# Fitting a nanobody to the polar helices of a response regulator

A helical surface rich in lysine, arginine, serine and threonine poses an awkward chemical problem. Its polar groups are comfortable in water, so a binder must replace the hydrogen bonds it displaces while finding enough nonpolar surface to bury. Here that surface belonged to a response regulator transcription factor from Actinomycetes, and the binder was a nanobody. All structures and effects were computed, with none measured by experiment.

Target sequence: AAAAGNAYLSPAPPRHVADALSATGATTRGEAARRRLNGLTTREREVLALLGEGLSNADAGRRLHMSEATVKTYVSRILTKLDCGNRVQAALLARDAGLQPGGLQPGGR

Starting nanobody: DVQLQASGGGSVQAGGSLRLSCVASQNISDKYNVGWYRQVPGSQRERVALIIDGRPEYAGSVEGRFTISRDNAKNSIYLQMNNLKPEDSAVYYCRAIFDEAYWGQGTQVTVSS

Computed backbone of the complex, before any changes:
């Protein structure tokens, strides 16, 4: 097994190597995205999850019982902490991380 | 659309000081998070100093040497850089963030040994 990488092995492109590269890329991107979220507060993650669902600031505010202005403040913090240029980039990061509103605490208003 | 104009870069010998300024085209209130970033060619842009919710935060490599501040009356963001080192040489960019992030154009800082 230790010699599997030696030059005398057949170079046929096996399907499992292609599958592993795809899975590794997706896993690595998701792990990196989740690590970036560690700096966010619970409330910030709740807002970010709704951005990932495509909600507007007004809709996210209604869902979380906060004003649209307050949601904008959270978006500003999220963009700053995640070094994202806009909410679309933040939403994509949320999706890469697998962040879902199901992790929200509905009673934790 | 916030336009940001950075200035104050230049050449200085190691141990010297520079003050960077960044003027916004419209009122940036305390609701905006603001910061300075820097980039060396061929490297990723890195955070230098941020003000988040009114609290300054610094990269470890500049803590104690750099001070970020803002003057909302002048729509300005500042970076005082003391005890400069050659590794501080970079293009410096200011940033303002609320519901969207805006960048200033870069200003070059060059520190010679």
């Amino acid at each position: 097994a230790a010699a599997a990488g030696n030059a005398y092995l057949s170079p046929a492109p096996p399907r499992h190597v292609a599958d592993a590269l795809s899975a590794t890329g997706a896993t690595t991107r998701g792990e990196a995205a989740r690590r970036r979220l560690n700096g966010l507060t619970t409330r910030e993650r709740e807002v970010l999850a709704l951005l990932g669902e495509g909600l507007s600031n007004a809709d996210a505010g209604r869902r979380l019982h906060m004003s649209e202005a307050t949601v904008k403040t959270y978006v500003s913090r999220i963009l700053t902490k995640l070094d994202c240029g806009n909410r679309v980039q933040a939403a994509l990061l949320a999706r890469d991380a697998g962040l879902q509103p199901g992790g929200l605490q509905p009673g934790g208003r | 659309d916030v336009q940001l104009q950075a200035s104050g870069g230049g050449s200085v010998q190691a141990g010297g000081s520079l003050r960077l300024s960044c003027v916004a085209s419209q009122n940036i209130s305390d609701k905006y998070n603001v910061g300075w970033y820097r980039q060396v060619p061929g490297s990723q842009r890195e955070r230098v100093a941020l003000i988040i919710d009114g609290r300054p935060e610094y990269a470890g490599s500049v803590e104690g040497r750099f001070t970020i501040s803002r003057d909302n009356a002048k729509n300005s963001i500042y970076l005082q850089m003391n005890n400069l080192k050659p590794e501080d040489s970079a293009v410096y960019y200011c940033r303002a963030i609320f519901d969207e992030a805006y960048w200033g154009q870069g200003t070059q800082v060059t520190v010679s040994s």

Numbering runs sequentially along each chain rather than following an antibody scheme. The site comprised target Asn57, a helical stretch from Lys72 to Lys81, a loop from Asp83 to Asn86, and Arg87. Every mutation was in the nanobody, and each mutant was compared with the working design, the best one up to that point.

## Asp53Ser and Ile97Thr

Asp53, in CDR2, formed a salt bridge with the target's Arg77. Ile97, in CDR3, lay against target Leu79 and Thr80 and hydrogen-bonded to Ser76 through its backbone. Changing them to serine and threonine gave a mutant that ranked higher and became the working design.

Ser53 hydrogen-bonded to Arg77, while Thr97 kept all but the Thr80 contact. Binder Ile52 and Glu100 also gained contacts, so the cause could not be assigned.

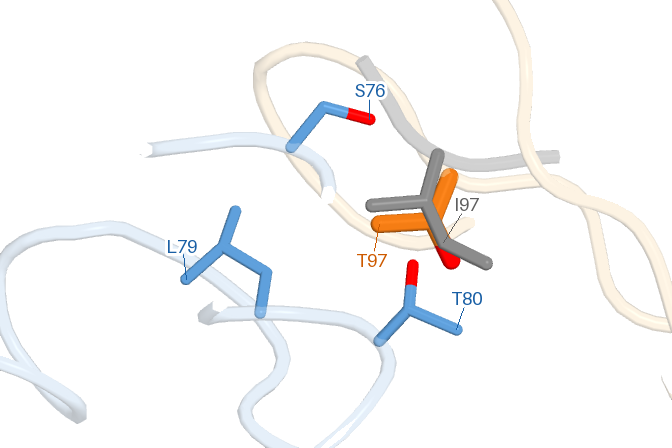
Ile97Thr beside target Ser76, Leu79 and Thr80, with the old side chain gray, the new one orange and target residues blue. Each close-up shows one of several predicted models, with close polar atoms joined by dashes; a bond that most other predictions lack is treated as absent in the text.

## Ile52Phe

Ile52, in CDR2, rested against the target's Arg77, Thr80 and Lys81. With phenylalanine there, the mutant underperformed in silico and was dropped.

The ring touched the same residues, but binder Phe98 lost contact with target Lys72. The extra bulk may have shifted the nanobody in this background.

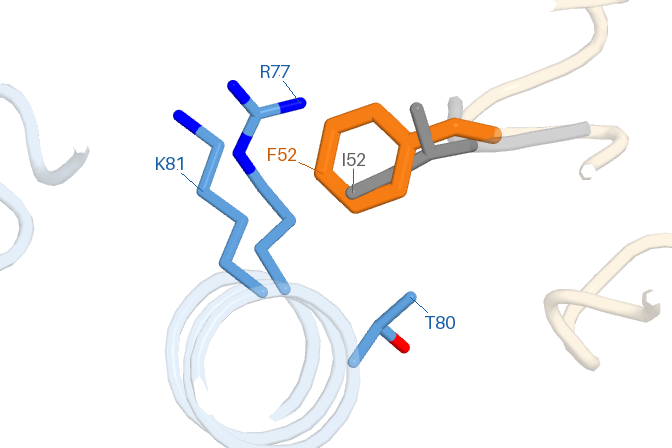
Ile52Phe with target Arg77, Thr80 and Lys81.

## Asp99Gln

Asp99, in CDR3, only grazed the target's Leu79 and Asn86. Glutamine was predicted to boost binding greatly and was carried forward.

Gln99 hydrogen-bonded to target Asn57 and the Lys72 backbone, and nestled against Lys72 and Val75. Its longer reach and hydrogen-donating amide probably outweighed the packing lost at binder Leu50 and Ile52.

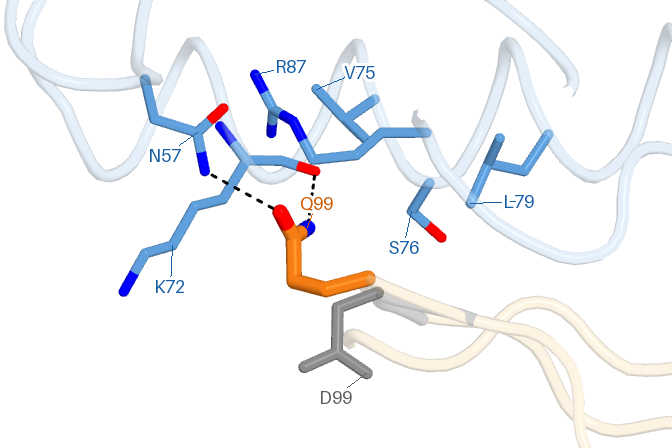
Asp99Gln among target Asn57, Lys72, Val75, Ser76, Leu79 and Arg87.

## Thr97Tyr and Phe98Ile

Thr97 touched the target's Ser76 and Leu79, and its CDR3 neighbor Phe98 leaned on Lys72 and Ser76. The tyrosine and isoleucine mutant was far less likely to bind, by the model, and was discarded.

It could not be placed reliably on the target. Crowding at 97 and loss of the ring at 98 were both plausible causes.

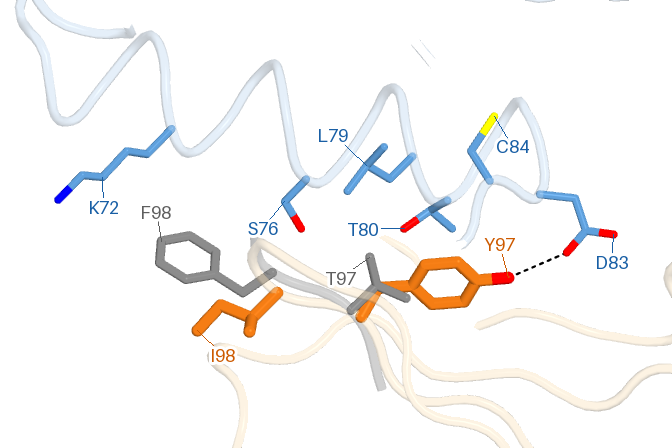
Thr97Tyr and Phe98Ile near target Lys72, Ser76, Leu79 and Thr80.

## Asn33Phe and Leu50Arg

Asn33, in CDR1, hydrogen-bonded to the target's Ser76 and Thr80, while Leu50 in CDR2 brushed Thr80. Substituting phenylalanine and arginine ranked far lower, leaving the working design unchanged.

No dependable binding arrangement emerged. Phenylalanine cannot replace the amide's hydrogen bonds, and arginine may have been unwelcome near a positively charged helix.

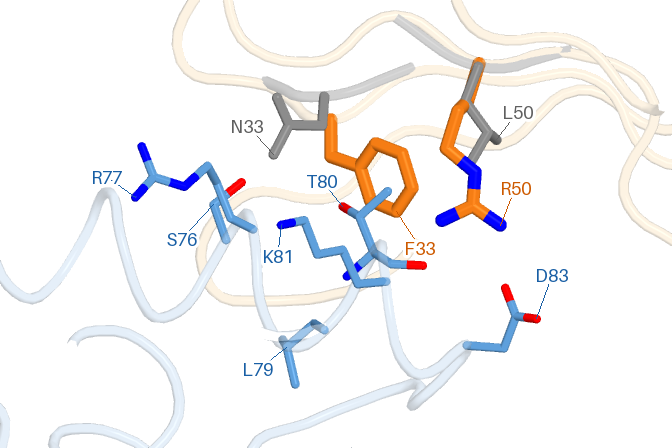
Asn33Phe and Leu50Arg, overlaid on the earlier design's pose, near target Ser76, Arg77, Thr80 and Lys81.

## Ile52Phe and Thr97Ile

Ile52 now touched the target's Arg77 and Thr80, and Thr97 still met Ser76 and Leu79. With phenylalanine at 52 and isoleucine restored at 97, the mutant outperformed the working design in silico and replaced it.

Phe52 extended to target Lys81, and binder Ile97 and Leu50 both settled against Thr80, though some hydrogen bonds to the target's backbone disappeared. Better nonpolar coverage likely helped. Since Ile52Phe had ranked lower before, its value may have depended on Ile97, Gln99 or both.

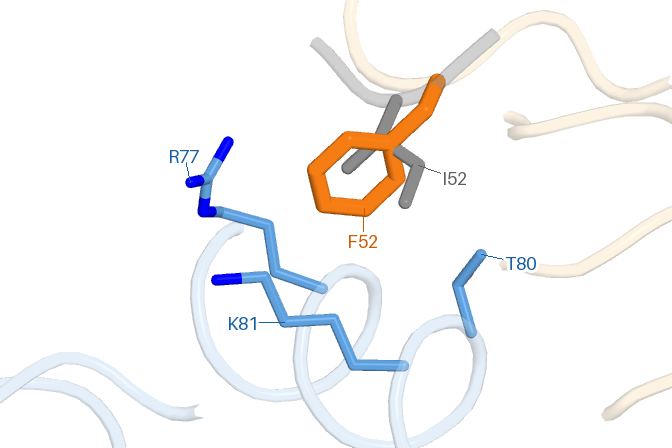
Ile52Phe alongside target Arg77, Thr80 and Lys81.

## Phe52Tyr

Phe52 covered the target's Arg77, Thr80 and Lys81. Adding a hydroxyl to make tyrosine was predicted to diminish binding, so phenylalanine stayed.

Tyr52 retained those contacts, but binder Ser53 lost its hydrogen bond to Arg77. The hydroxyl may have disturbed the local fit.

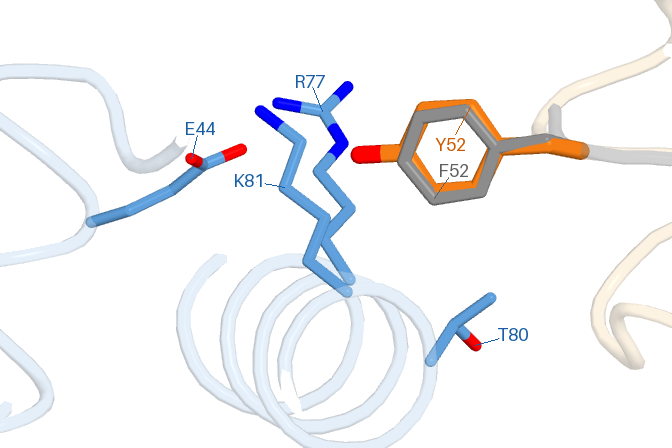
Phe52Tyr with target Glu44, Arg77, Thr80 and Lys81.

## Phe98Met

Phe98 lay against the target's Lys72 and Ser76. The methionine mutant was expected to be a much weaker binder and was set aside.

Met98 merely skimmed target Val75, Ser76 and Leu79. A flexible chain apparently could not replace a broad, rigid ring against the lysine's hydrocarbon stem.

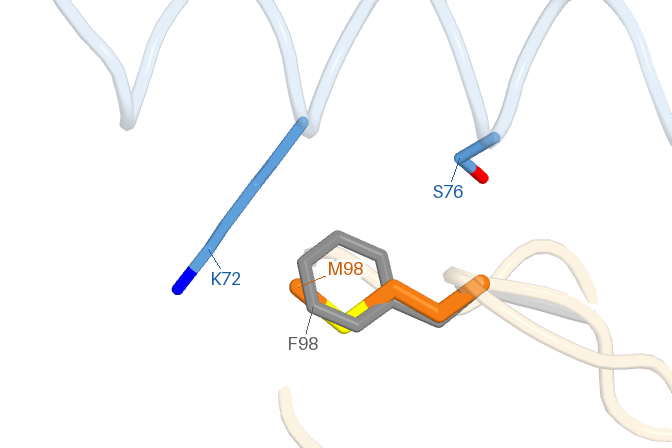
Phe98Met beside target Lys72 and Ser76.

## Leu50Ile

Leu50 sat against the target's Thr80. Its isomer isoleucine ranked about the same, and leucine was retained.

Ile50 made only glancing contact with Thr80, suggesting that close packing here mattered little.

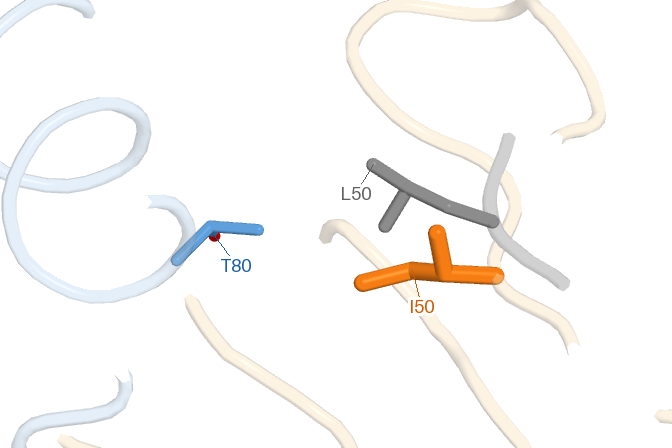
Leu50Ile next to target Thr80.

## Asn33Ser and Arg95Lys

Asn33 bridged the target's Ser76 and Thr80, and Arg95 in CDR3 formed a salt bridge with Asp83. Serine and lysine together underperformed in silico and were not kept.

Lys95 preserved the salt bridge, but Ser33 reached only Thr80, and binder Ile97 lost its hold on Ser76 and Thr80. New contacts with the target's loop seemingly failed to offset this looser grip on the helix.

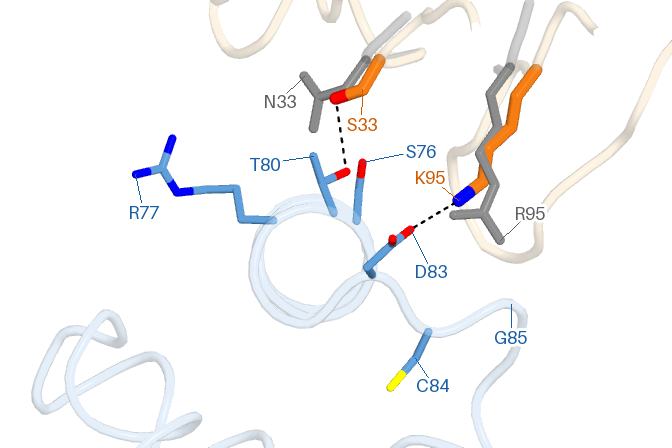
Asn33Ser and Arg95Lys near target Ser76, Thr80 and Asp83.

## Glu100Gln

Glu100, in CDR3, lightly touched the target's Leu79, Gly85 and Asn86. Glutamine left predicted binding essentially unchanged, and the working design stood.

Gln100 rested against Asn86, but neither this contact nor the lost charge appeared to count for much.

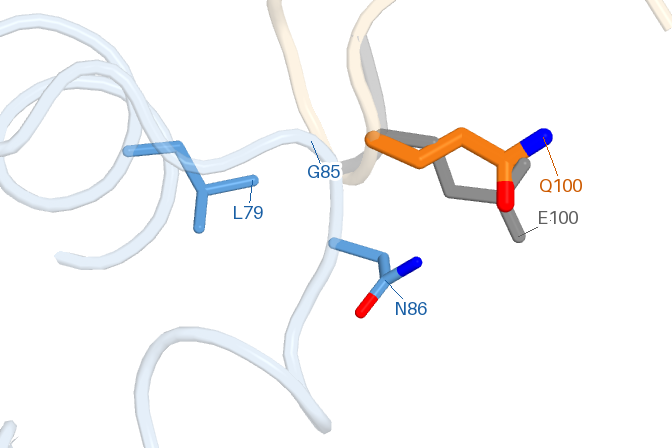
Glu100Gln with target Leu79, Gly85 and Asn86.

## Phe98Leu and Gln99Phe

Phe98 and Gln99 both contacted the target's Lys72, with Gln99 also bonding to Asn57. Replacing them with leucine and phenylalanine made the nanobody far less likely to bind, by the model, and neither was adopted.

The predicted complex was too uncertain to read. Losing the ring at 98 or the amide at 99 might each have sufficed.

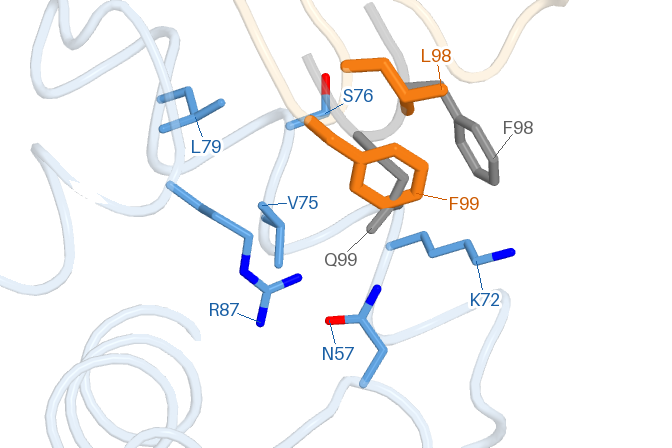
Phe98Leu and Gln99Phe near target Asn57, Lys72, Val75 and Ser76.

## Ile97Val and Gln99Glu

Ile97 spanned the target's Leu79 and Thr80, while Gln99 engaged Asn57, Lys72 and Val75. The valine and glutamate mutant ranked lower and went no further.

Val97 fell short of Thr80. Glu99 still bonded to Asn57 but lost Val75 and the bond to the Lys72 backbone, probably because a carboxylate cannot donate hydrogen to a carbonyl. Either change could have been responsible, despite added contacts from binder Arg95.

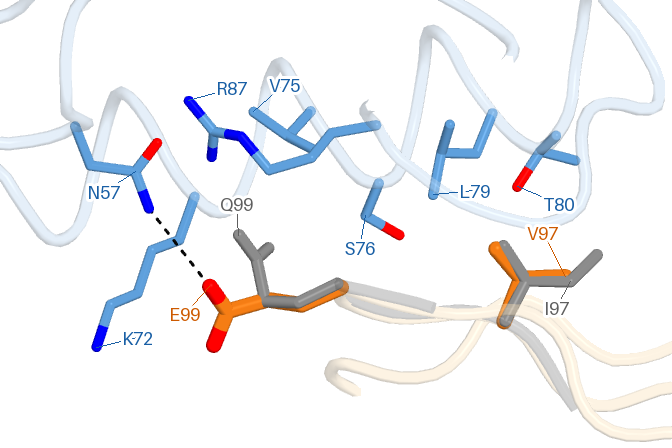
Ile97Val and Gln99Glu with target Asn57, Lys72, Val75, Leu79 and Thr80.

## Asn33Asp and Glu100Thr

Asn33 bonded to the target's Ser76 and Thr80, whereas Glu100 hovered by Gly85 and Asn86. Aspartate and threonine at these positions were predicted to diminish binding sharply and were dropped.

The model found no convincing placement. Burying a charge at 33 was a plausible cost, but the threonine was never tested alone.

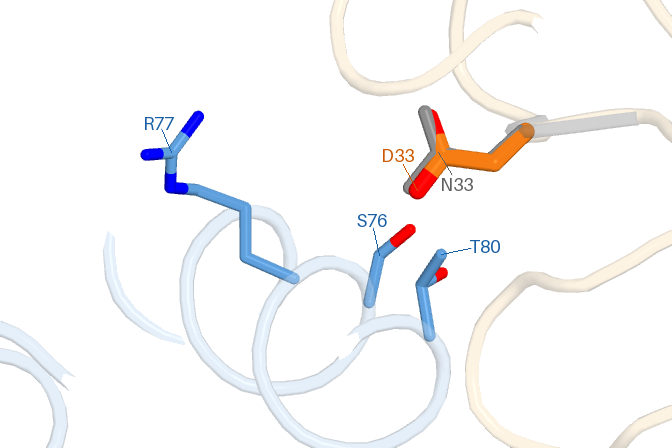
Asn33Asp, overlaid on the earlier design's pose, by target Ser76, Arg77 and Thr80.

## Phe52Trp and Ala101Phe

Phe52 lay across the target's Arg77, Thr80 and Lys81. Ala101, in CDR3, sat against target Gly85, with a hydrogen bond joining their backbones. Enlarging them to tryptophan and phenylalanine ranked far lower, so the working design remained.

The mutant lacked a trustworthy pose, perhaps because one or both rings were too large to fit.

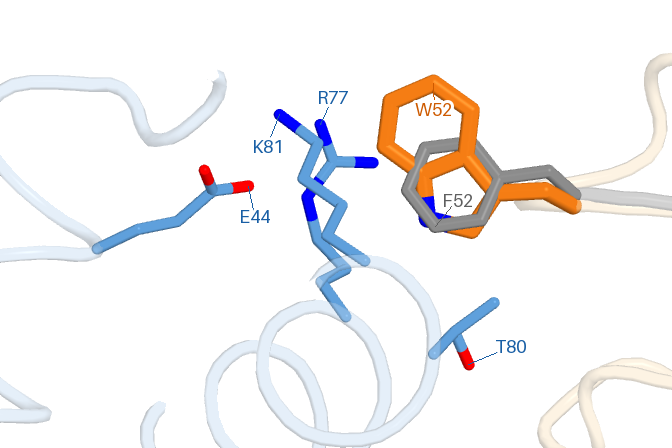
Phe52Trp, overlaid on the earlier design's pose, with target Glu44, Arg77, Thr80 and Lys81.

## Phe52His and Ala101Asn

The same residues, facing the target's helix and Gly85 respectively, became histidine and asparagine. This mutant was expected to be a far weaker binder and was also discarded.

Its position on the target was unresolved. Histidine may have been too polar, or asparagine too bulky for the close backbone approach.

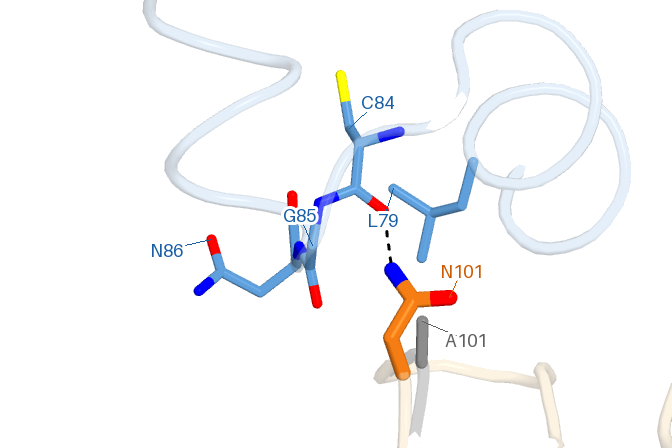
Ala101Asn near target Leu79, Cys84, Gly85 and Asn86.

## Asn33Ser and Ile97Lys

Asn33 and Ile97 both met the target's Ser76 and Thr80, and Ile97 also touched Leu79. With serine and lysine in their places, the mutant underperformed badly in silico and was not retained.

No reliable complex formed in the model. Ser33 had allowed a pose earlier, so suspicion fell on lysine's charge beside the nonpolar Leu79.

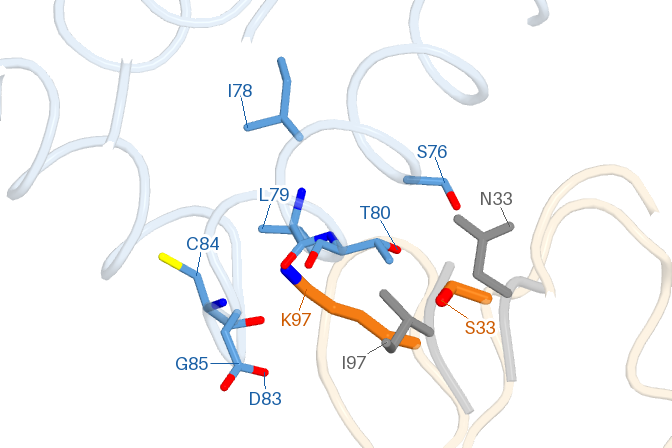
Asn33Ser and Ile97Lys, overlaid on the earlier design's pose, near target Ser76, Leu79 and Thr80.

## Leu50Ser and Gln99Phe

Leu50 touched the target's Thr80, and Gln99 bonded to Asn57 and the Lys72 backbone. The serine and phenylalanine mutant ranked far lower and was abandoned.

As in the other Phe99 mutant, the pose was uncertain. That hinted at a need for hydrogen bonding at 99, although Ser50 may have contributed.

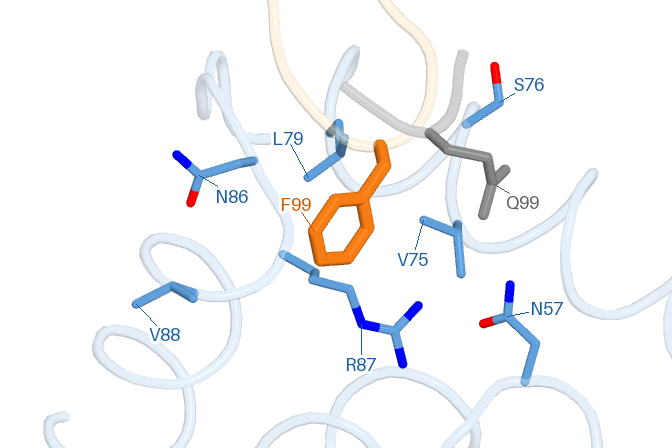
Gln99Phe, overlaid on the earlier design's pose, among target Asn57, Val75, Ser76 and Arg87.

## Phe52Asn

Phe52 rested on the target's Arg77, Thr80 and Lys81. Asparagine made the nanobody less likely to bind, by the model, and was not adopted.

Asn52 only brushed Thr80. Although binder Tyr37 gained packing against target Asp83, the small amide probably left too much of the helix uncovered.

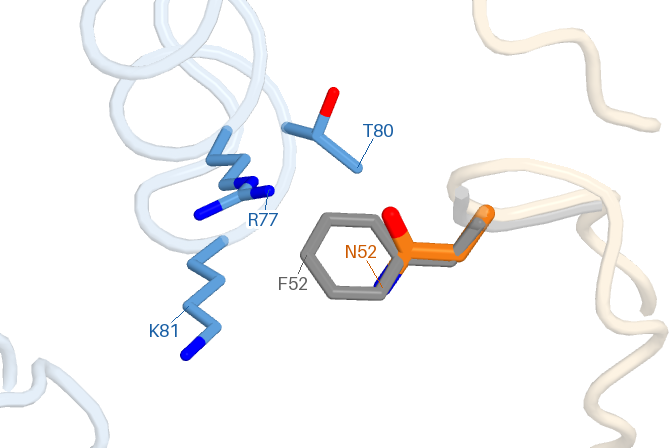
Phe52Asn facing target Arg77, Thr80 and Lys81.

## The final design and what this target wants

The best design carried Ile52Phe, Asp53Ser and Asp99Gln, with position 97 back at isoleucine. It ranked far higher than the start and had a confidently predicted interface.

Final nanobody: DVQLQASGGGSVQAGGSLRLSCVASQNISDKYNVGWYRQVPGSQRERVALIFSGRPEYAGSVEGRFTISRDNAKNSIYLQMNNLKPEDSAVYYCRAIFQEAYWGQGTQVTVSS

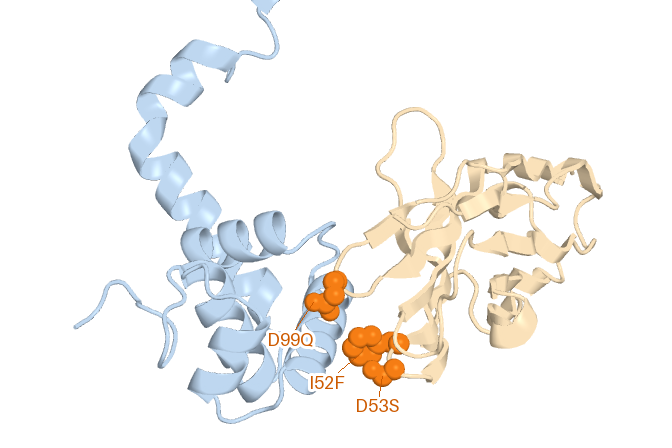
The final complex, with the target pale blue, the binder pale orange and side chains differing from the start as orange spheres.

The predictions favored a CDR3 that combined packing with well-placed hydrogen bonds. The clearest evidence supported glutamine at 99, reaching target Asn57 and the Lys72 backbone, and phenylalanine at 98, lying against Lys72 and Ser76.

Around the target's Thr80, the favored arrangement was a neutral amide at binder position 33, isoleucine at 97 and, in that context, phenylalanine at 52. Binder Ser53 bonded to target Arg77, though its benefit was never isolated. At the target's loop, binder Arg95, Arg47 and Tyr37 surrounded Asp83, while the small Ala101 met Gly85 backbone to backbone. Positions 50 and 100 tolerated conservative swaps.

The predictions argued against giving up the ring at 98 or putting polar groups at 52. Less certainly, because these came from paired mutations, they also discouraged charge or bulk at 33 and 97, replacing the amide at 99, and enlarging 101.